The starting design was an antibody Fv directed at a DUF493 domain-containing protein from Gammaproteobacteria. All structures and binding changes described here were predicted by computation, not observed.

Target sequence: MARKTDASQDTLLEFPCDYPVKVFGGNTPDFTRHVRDLLAPIIGVVADDAVDTRMSKGNRYLAVTIRFEATSKDQVDAVYEALTADTRVVMAL

Starting design: VH: QVQLVQSGPEVKKPGTSMKISCKASGFNFTSLDIQWVRQARGQRLEWIGWIGVKSGQTNYAQKFQERVTITRDMSTSTAYMELSSLRSEDTAVYYCAARYYYSLPLQYWGQGTLVTVSS VL: DIQMTQSPSSLSASVGDRVTITCRASQSGLYLVNWYQQKPGRAPKLLIYADDDLESGVPSRFSGSGSGTDFTLTISSLQPEDFATYYCQQVGSSSLTFGQGTKLEIK

Folding the sequences together gives this model.
Amino acid sequence: MARKTDASQDTLLEFPCDYPVKVFGGNTPDFTRHVRDLLAPIIGVVADDAVDTRMSKGNRYLAVTIRFEATSKDQVDAVYEALTADTRVVMAL
Amino acid sequence: QVQLVQSGPEVKKPGTSMKISCKASGFNFTSLDIQWVRQARGQRLEWIGWIGVKSGQTNYAQKFQERVTITRDMSTSTAYMELSSLRSEDTAVYYCAARYYYSLPLQYWGQGTLVTVSS
Amino acid sequence: DIQMTQSPSSLSASVGDRVTITCRASQSGLYLVNWYQQKPGRAPKLLIYADDDLESGVPSRFSGSGSGTDFTLTISSLQPEDFATYYCQQVGSSSLTFGQGTKLEIK
């Protein structure tokens, strides 16, 4: 398991772990595919059942949750760096 | 376990500068954006600016652009906010706040630092 | 920058009442709205993020919604500990902006 010296996680993640990243963006039909394509170079192609898409109550946005096996803090950081740089992503959790 | 601890209250004269520290404990500091917000007595929250800890990139609200400098020290896991050319209107409680992940809401807040600017 | 206009600026309500506080964004666009509670002498506390997601540890009587440029915070059954000032905040522009706040007083 990964050494528990990283202070970036509320829960002190141990690697490898199952990591749910939640990504918010505009309510368009291609947003889920966009997020999957954006992250694939970092986390690989994940199974369809590891991806959940939800529409906000007021239909303003989509929230895409992708579950992947996170292998290091550096990998998780790379995920958030890619999401933050992308103009279609409003927020990531 | 996780916390932001700010430096103590300050009393300053107009025309001087103040610098507040915000030490992050229980975080991976390089994954944080540190934001600064102030609140004068009875007033709304007012965003000042932020720093991305990893990159060192800063963004400042236009109102403060000419007077504020936000920095960080990676070796001490501490962010700093300096405001120059102080006026009585700068009297406020100054908060640092952190986002756990990039673009997250402001989940973690420091305890606040009262800065009083008086002649 | 997107401006957030809160209403009302203050209100009084009784324990058990349903309370709704509104924010309106100055324009439509790609952004999300968060809600904070602040009690006197304390730092703000996150209640709702991304328009309608409840922060961990926040009582289920709090809820949020957003449609178009209109965003609401609802307290379904007001409790004595809910008197506070409430702020909305937009996220998704190059800067972060807060509404001016709504002071909620218990009758």
């Amino acid at each position: 398991m990964a050494r528990k010296t990283d202070a970036s996680q509320d829960t002190l993640l141990e690697f490898p772990c199952d990591y749910p990243v939640k990504v918010f963006g505009g309510n368009t039909p291609d947003f889920t595919r966009h997020v999957r394509d954006l992250l694939a170079p970092i986390i690989g192609v994940v199974a369809d059942d590891a991806v959940d898409t939800r529409m906000s109550k007021g239909n303003r946005y989509l929230a895409v949750t992708i579950r992947f096996e996170a292998t290091s803090k550096d990998q998780v950081d790379a995920v958030y760096e890619a999401l933050t740089a992308d103009t279609r992503v409003v927020m990531a959790l | 376990q996780v916390q932001l601890v700010q430096s103590g209250p300050e009393v300053k004269k107009p025309g001087t500068s103040m610098k507040i520290s915000c030490k992050a404990s229980g975080f991976n500091f390089t994954s944080l954006d540190i934001q600064w917000v102030r609140q004068a007595r009875g007033q709304r929250l007012e965003w000042i600016g932020w720093i991305g800890v990893k990159s060192g990139q800063t963004n400042y609200a236009q109102k403060f652009q000419e007077r504020v400098t936000i920095t960080r020290d990676m070796s001490t896991s501490t962010a700093y906010m300096e405001l120059s050319s102080l006026r009585s209107e700068d009297t406020a409680v100054y908060y640092c706040a952190a986002r756990y992940y990039y673009s997250l809401p402001l989940q973690y807040w420091g305890q606040g630092t009262l800065v009083t600017v008086s002649s | 920058d997107i401006q957030m206009t809160q209403s009302p600026s203050s209100l009084s309500a009784s324990v058990g009442d349903r309370v709704t506080i509104t924010c309106r964004a100055s324009q439509s666009g790609l952004y999300l709205v968060n809600w904070y509670q602040q009690k006197p002498g304390r730092a703000p506390k996150l209640l709702i993020y991304a328009d309608d997601d409840l922060e961990s540890g926040v009582p289920s009587r709090f809820s949020g919604s957003g449609s178009g440029t209109d965003f609401t915070l609802t307290i379904s059954s007001l409790q004595p500990e809910d008197f506070a000032t409430y702020y909305c905040q937009q996220v998704g522009s190059s800067s972060l902006t807060f509404g001016q706040g709504t002071k909620l007083e218990i009758k």

Binder residues carry H: (heavy chain) or L: (light chain) and are numbered sequentially along each chain; target residues have no prefix. The heavy chain lay along a target helix, with H:Ser31 at Asp77, H:Lys54 at Glu81, and H:Tyr101 and H:Tyr102 against Tyr80. The light chain covered the strands, where L:Leu32 met Phe24, Tyr61, Val90 and Met91, while the acidic CDR-L2 faced Lys22, Lys57 and Arg60. Each design was made from, and compared with, the best so far, termed the incumbent.

## Design 1

In CDR-L1, L:Leu30 to Ile was combined with L:Tyr31 to Val. The leucine had rested on Val90, and the tyrosine's backbone had hydrogen-bonded to Arg60. The mutant was predicted to bind less avidly than the incumbent. It could not be placed reliably, so its contacts were unknown. Adjacent β-branched residues may have strained the loop.

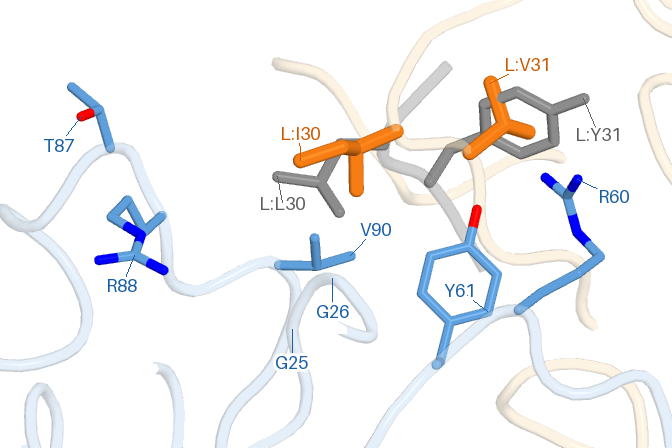
L:Leu30 to Ile and L:Tyr31 to Val near Arg60 and Val90, with old side chains gray, new ones orange and target residues blue. The close-ups each come from a single predicted structure, whose polar contacts are dashed; the discussion ignores those that don't recur across predictions.

## Design 2

H:Tyr102 to Ser shortened a CDR-H3 residue lying against Tyr80, and L:Tyr31 to Ile altered the backbone partner of Arg60. The modelled complex was likely looser than the incumbent's. Its geometry was uncertain, and the cost could not be assigned to either lost ring.

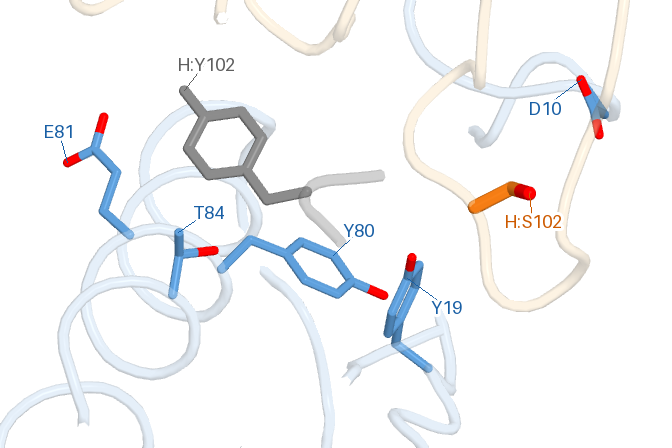
H:Tyr102 to Ser near Tyr80 and Thr84, superposed on the earlier pose.

## Design 3

H:Tyr108 to Glu changed a CDR-H3 position without stable target contact. L:Asp52 to Asn neutralized a CDR-L2 residue hydrogen-bonded to Tyr61 and the Lys57 backbone. Once these were introduced, the predicted interaction weakened greatly. No dependable binding mode emerged, although removing an acid beside a basic patch was a plausible cause.

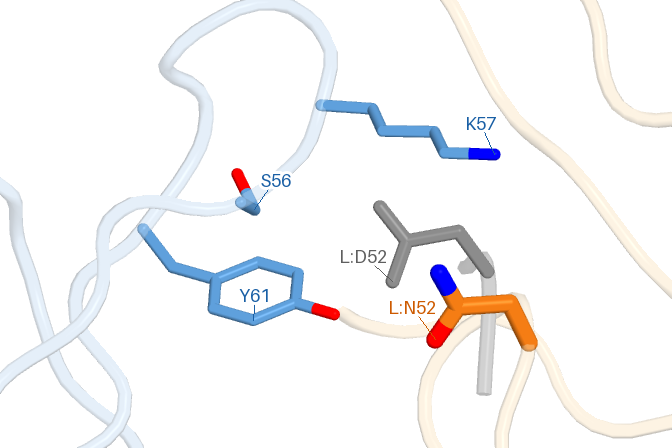
L:Asp52 to Asn with Ser56, Lys57 and Tyr61.

## Design 4

H:Ser31 to Asp replaced a CDR-H1 hydrogen bond partner of Asp77, while H:Gln107 to Glu altered a CDR-H3 residue with no lasting contact. Following these mutations, the Fv was predicted to bind more strongly, and it became the incumbent. H:Asp31 formed a salt bridge with Lys73, H:Tyr102 gained a hydrogen bond to Asp77, and H:Glu107 remained unengaged. The new bonds may have outweighed repulsion between H:Asp31 and nearby Asp77.

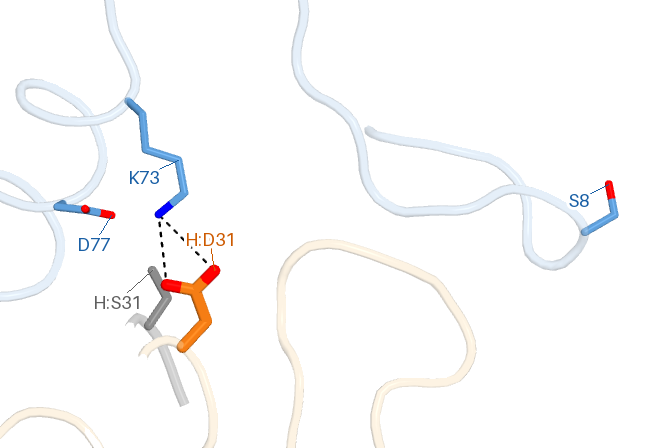
H:Ser31 to Asp with Lys73 and Asp77.

## Design 5

In CDR-L2, L:Asp53 to Tyr removed salt bridges with Lys22 and Arg54, and L:Glu55 to Gln neutralized a noncontacting residue. The computed binding outlook was positive, and both mutations were retained. L:Tyr53 lay against Lys22, Phe24, Arg54 and Tyr61 and hydrogen-bonded to Arg54, whereas L:Gln55 made no persistent contact. Covering this partly aromatic surface was probably worth more than the exposed ion pairs.

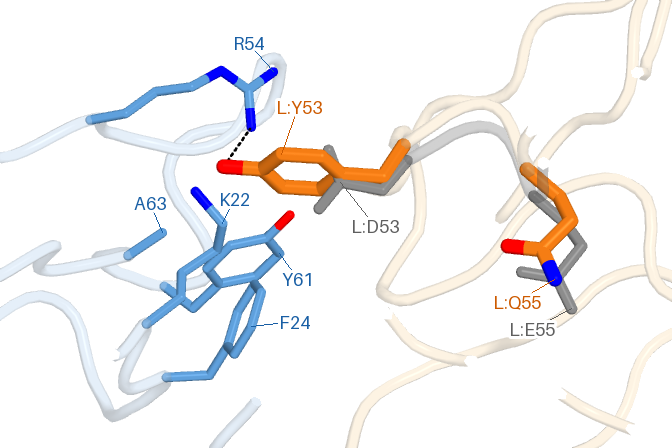
L:Asp53 to Tyr and L:Glu55 to Gln with Lys22, Phe24, Arg54 and Tyr61.

## Design 6

H:Ser103 to Ala changed a CDR-H3 residue whose backbone bonded to Tyr19, and L:Leu30 to Val shortened a side chain touching Arg88 and Val90. In the model, the variant bound far less favorably than the incumbent. H:Ala103 disengaged, and L:Val30 reached only Val90. Both losses may have contributed, though they seemed small for so large a decline.

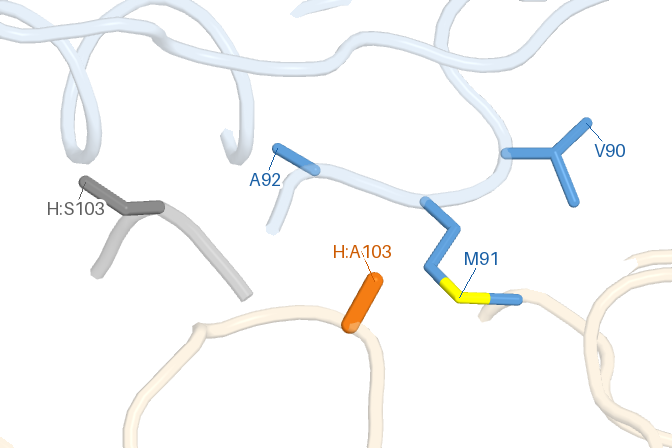
H:Ser103 to Ala near Val90, Met91 and Ala92, with the earlier binder superposed on the variant's pose.

## Design 7

H:Pro105 to Phe enlarged a CDR-H3 residue resting on Leu93. L:Asp51 to Met replaced a CDR-L2 acid that paired with Arg60 and touched Tyr61. The mutant was expected to bind far less avidly than the incumbent. Its placement was unreliable, but methionine could not have kept the salt bridge, and phenylalanine may have crowded the interface.

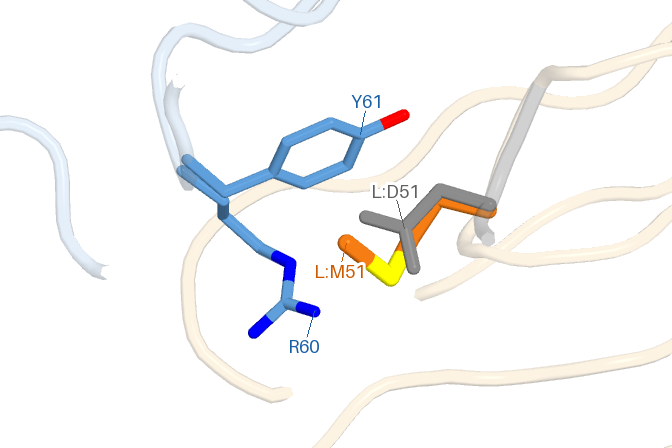
L:Asp51 to Met near Arg60 and Tyr61, superposed on the earlier pose.

## Design 8

L:Tyr49 to Arg replaced a framework ring lying on Leu93, and L:Asp51 to Glu lengthened the partner of Arg60. The predicted complex was much looser than the incumbent's. The Fv bound in a different orientation, with L:Arg49 against Pro20 and bonded to the Asp18 backbone, and L:Glu51 paired with Lys22. Keeping the negative charge was apparently insufficient to hold the original arrangement, at least without the tyrosine.

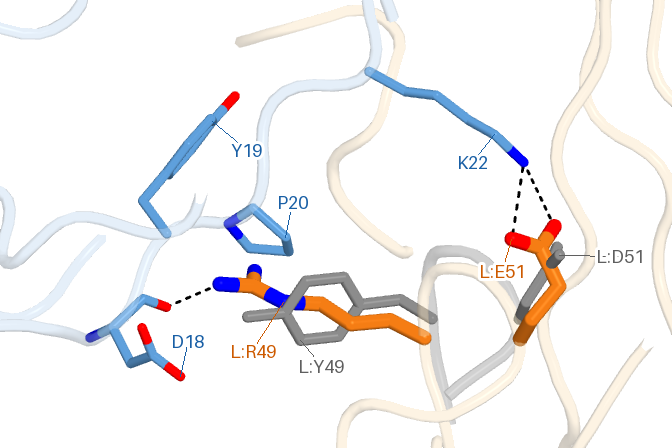
L:Tyr49 to Arg and L:Asp51 to Glu with Asp18, Pro20 and Lys22, the earlier binder superposed on the variant's pose.

## Design 9

H:Leu104 to Arg changed a CDR-H3 residue touching Ala7. L:Asp52 to Glu extended an acid that by then paired with Arg54 as well as bonding to Tyr61 and the Lys57 backbone. With these introduced, the computed interaction strengthened, giving a new incumbent. L:Glu52 kept Arg54 and Lys57 and reached Ser56, while H:Arg104 only grazed Leu93. The longer acid may have fitted the loop better, but the contacts did not clearly explain the gain: the Tyr61 bond, some L:Tyr53 packing and a backbone bond between L:Gly66 and Gly58 were lost.

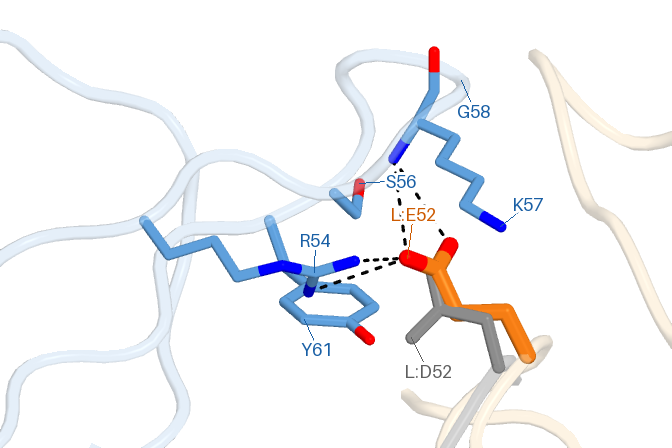
L:Asp52 to Glu with Arg54, Ser56, Lys57 and Tyr61.

## Design 10

H:Asp31 to Ser restored the starting residue in place of the Lys73 partner, and L:Asp51 to Arg reversed the charge facing Arg60. Following these mutations, predicted binding was much weaker. No credible complex was obtained. Since serine had been accommodated earlier, repulsion between L:Arg51 and Arg60 was the likelier cause.

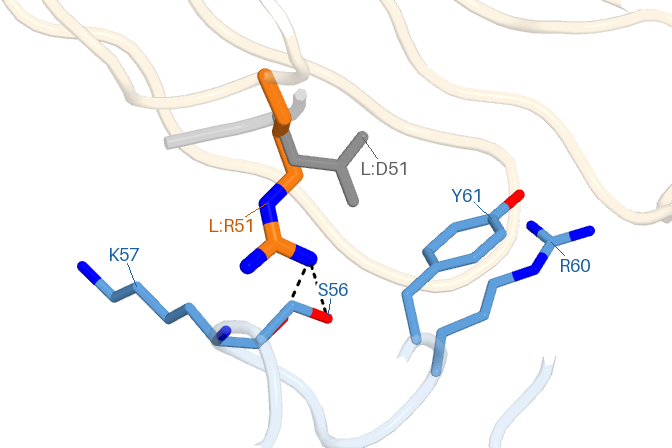
L:Asp51 to Arg with Lys57, Arg60 and Tyr61.

## Design 11

H:Tyr102 to Leu replaced a ring then touching Val76 and Tyr80. L:Ala50 to Ile enlarged a CDR-L2 residue that sat on Phe24 and bonded to Tyr61 through its backbone. The predicted outlook for binding was negative. The Fv shifted, and H:Leu102 merely brushed Thr11, Leu13 and Tyr19. L:Ile50 kept its partners and added Met91 and Leu93, but L:Leu32 lost Phe24 and L:Leu30 lost Gly25 and Arg88. The added bulk may have displaced CDR-L1.

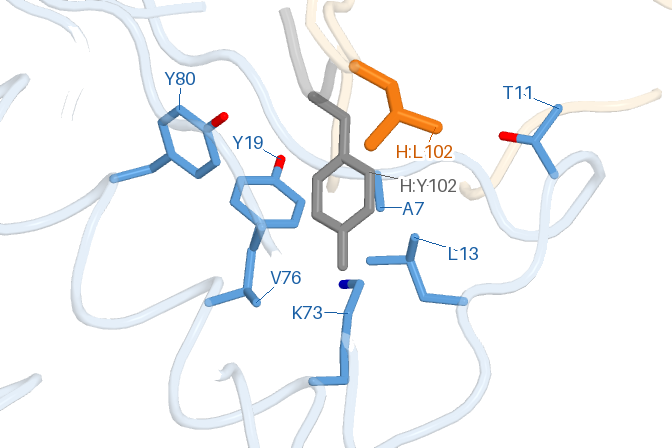
H:Tyr102 to Leu with Thr11, Leu13, Tyr19, Val76 and Tyr80.

## Design 12

H:Pro105 to Ile replaced the proline on Leu93, and L:Val91 to Gly removed a CDR-L3 side chain in marginal contact with Val90. In the modelled complex, the variant bound more favorably, and it became the incumbent. The Fv shifted, bringing H:Ile105 onto Met91, while L:Gly91 made no stable contact. H:Tyr101 gained Thr84, and H:Tyr102 met Ala92 with a backbone-to-backbone hydrogen bond. Releasing the proline's constraint and clearing space nearby may have let CDR-H3 settle against this strand.

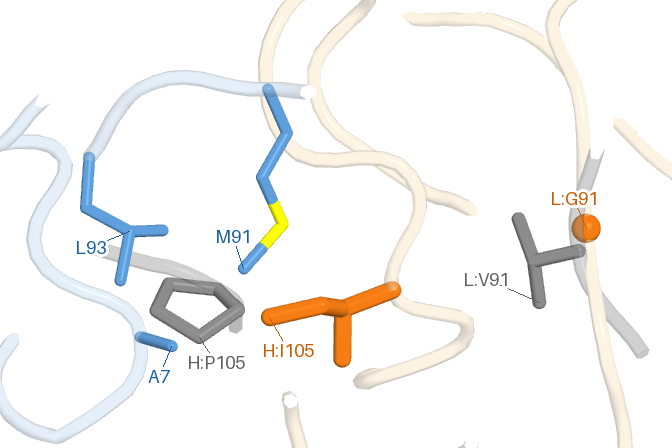
H:Pro105 to Ile and L:Val91 to Gly near Met91 and Leu93, with the earlier binder superposed on the variant's pose.

## Design 13

H:Tyr102 to Val removed the ring between Tyr80 and Ala92, and L:Tyr31 to Val again changed the backbone partner of Arg60. The mutant was predicted to bind far less avidly than the incumbent. H:Val102 touched Thr84 and Met91 instead, H:Tyr101 traded Thr84 for a hydrogen bond to Asp77, and H:Arg104 lost its hold on Met91. L:Val31 kept its bond, so the contacts did not isolate a cause. All designs lacking L:Tyr31 had fared worse, however, suggesting that its ring supported CDR-L1.

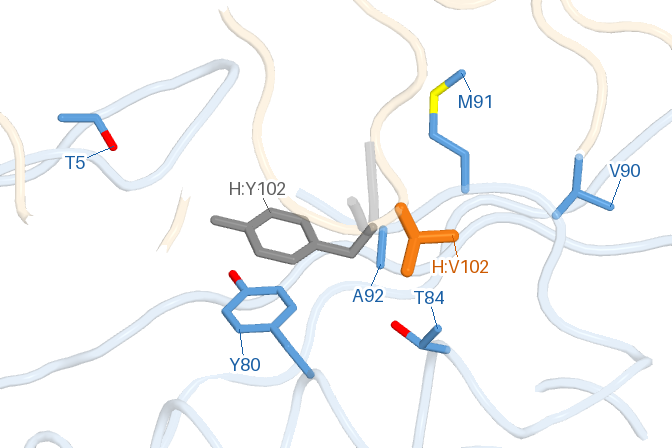
H:Tyr102 to Val with Tyr80, Thr84, Met91 and Ala92.

## Design 14

H:Tyr102 to Thr changed the same neighbor of Tyr80 and Ala92, alongside L:Gly29 to Asp at a CDR-L1 position skimming Arg60. The computed complex was about as tight as the incumbent's, which was retained. The Fv shifted, with H:Thr102 on Met91 and L:Asp29 still only skimming Arg60. H:Lys54 switched from Glu81 to Asp77, H:Tyr100 reached Thr11, and H:Arg104 lay against Val90. These contacts may have compensated for the missing ring.

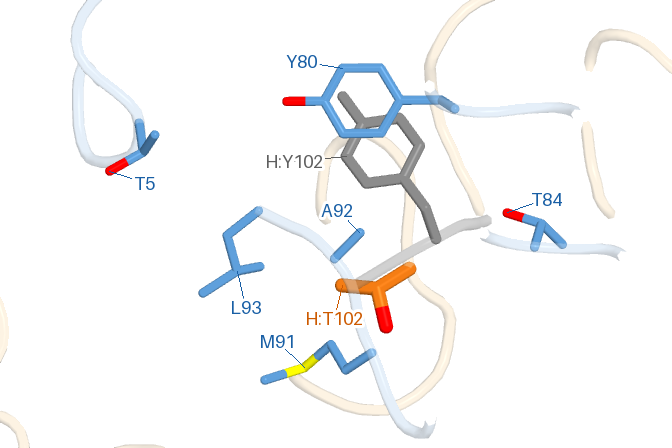
H:Tyr102 to Thr with Tyr80, Met91 and Ala92.

## Design 15

L:Ala50 to Trp placed a large ring at the position touching Phe24, and L:Glu52 to Asp shortened the acid engaging Arg54, Ser56 and Lys57. Once these were made, the predicted interaction weakened sharply. The binding mode was unresolved. Earlier incumbents had carried L:Asp52, so crowding by tryptophan was the more probable explanation.

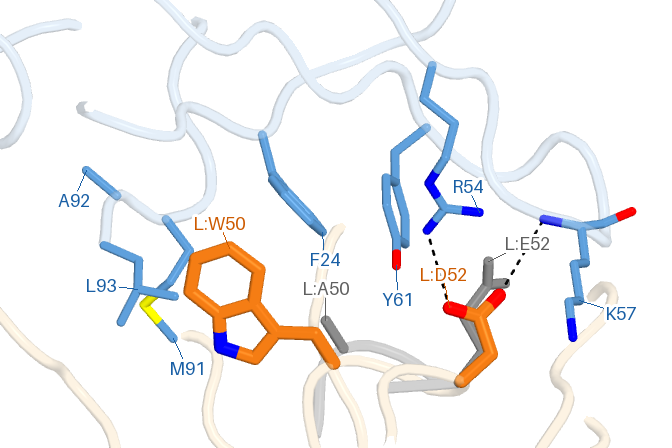
L:Ala50 to Trp and L:Glu52 to Asp with Phe24, Arg54, Lys57 and Tyr61.

## Design 16

H:Tyr101 to Arg and H:Tyr102 to Ser replaced both CDR-H3 rings on Tyr80, which also touched Thr84 and Ala92, respectively. Following these mutations, the Fv was expected to bind about as strongly as before, and the incumbent stood. H:Arg101 stayed against Tyr80 and formed a salt bridge with Asp77, albeit close to the positive Lys73, while H:Ser102 hydrogen-bonded to Thr84. Polar bonds apparently substituted for aromatic packing on this helix.

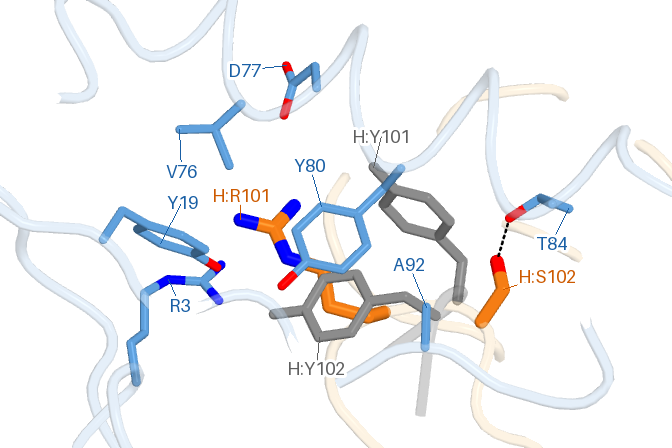
H:Tyr101 to Arg and H:Tyr102 to Ser with Asp77, Tyr80 and Thr84, the earlier binder superposed on the variant's pose.

## Design 17

L:Val33 to Trp enlarged a noncontacting CDR-L1 residue, and L:Tyr49 to Gln removed the framework ring touching Ala7 and Leu93. The modelled binding outlook was strongly negative. L:Trp33 remained off the target, and L:Gln49 scarcely reached Leu93. The Fv shifted, so that the heavy chain gained Asp10 and Leu12 but H:Tyr101 left Tyr80 and Thr84. Lost packing on Leu93 or distortion of CDR-L1 by tryptophan could have been responsible.

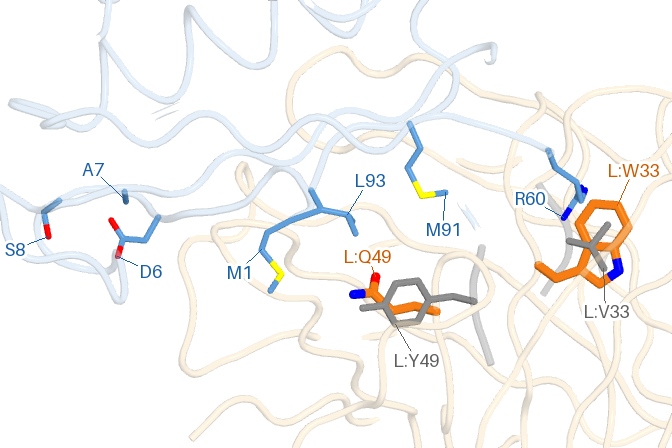
L:Val33 to Trp and L:Tyr49 to Gln with Ala7, Met91 and Leu93.

## Outcome and target preferences

Design 12 was the best overall, with a confidently modelled interface and far better predicted binding than the start. It carried H:Ser31 to Asp, H:Leu104 to Arg, H:Pro105 to Ile, H:Gln107 to Glu, L:Asp52 to Glu, L:Asp53 to Tyr, L:Glu55 to Gln and L:Val91 to Gly. All arrived in pairs, so individual contributions remained unresolved.

Final design: VH: QVQLVQSGPEVKKPGTSMKISCKASGFNFTDLDIQWVRQARGQRLEWIGWIGVKSGQTNYAQKFQERVTITRDMSTSTAYMELSSLRSEDTAVYYCAARYYYSRILEYWGQGTLVTVSS VL: DIQMTQSPSSLSASVGDRVTITCRASQSGLYLVNWYQQKPGRAPKLLIYADEYLQSGVPSRFSGSGSGTDFTLTISSLQPEDFATYYCQQGGSSSLTFGQGTKLEIK

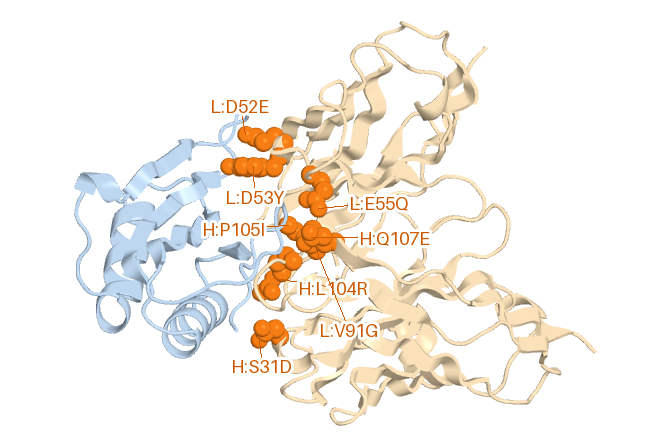
The whole final complex, with the target pale blue, the binder pale orange and side chains differing from the start as orange spheres.

The predictions favored nonpolar cover over the strand surface formed by Phe24, Tyr61, Val90, Met91 and Leu93. This came from leucines at L:30 and L:32, tyrosines at L:49 and L:53, a small alanine at L:50, and H:Ile105, with H:Arg104 lying on Met91 and bonding to the Val90 backbone. The basic rim favored acids, with L:Asp51 at Arg60 and L:Glu52 at Arg54.

The helix appeared more permissive. Tyrosines at H:101 and H:102 suited Tyr80, but an arginine and serine pair did about as well, and H:Lys54 complemented Glu81. H:Asp31 was less certain, since it ended beside Asp77 without its Lys73 salt bridge.

On the evidence of paired mutations, the predictions disfavored replacing L:Asp51, L:Tyr31 or L:Tyr49, neutralizing L:52, putting β-branched residues at L:30, and adding bulk at L:50 or L:33.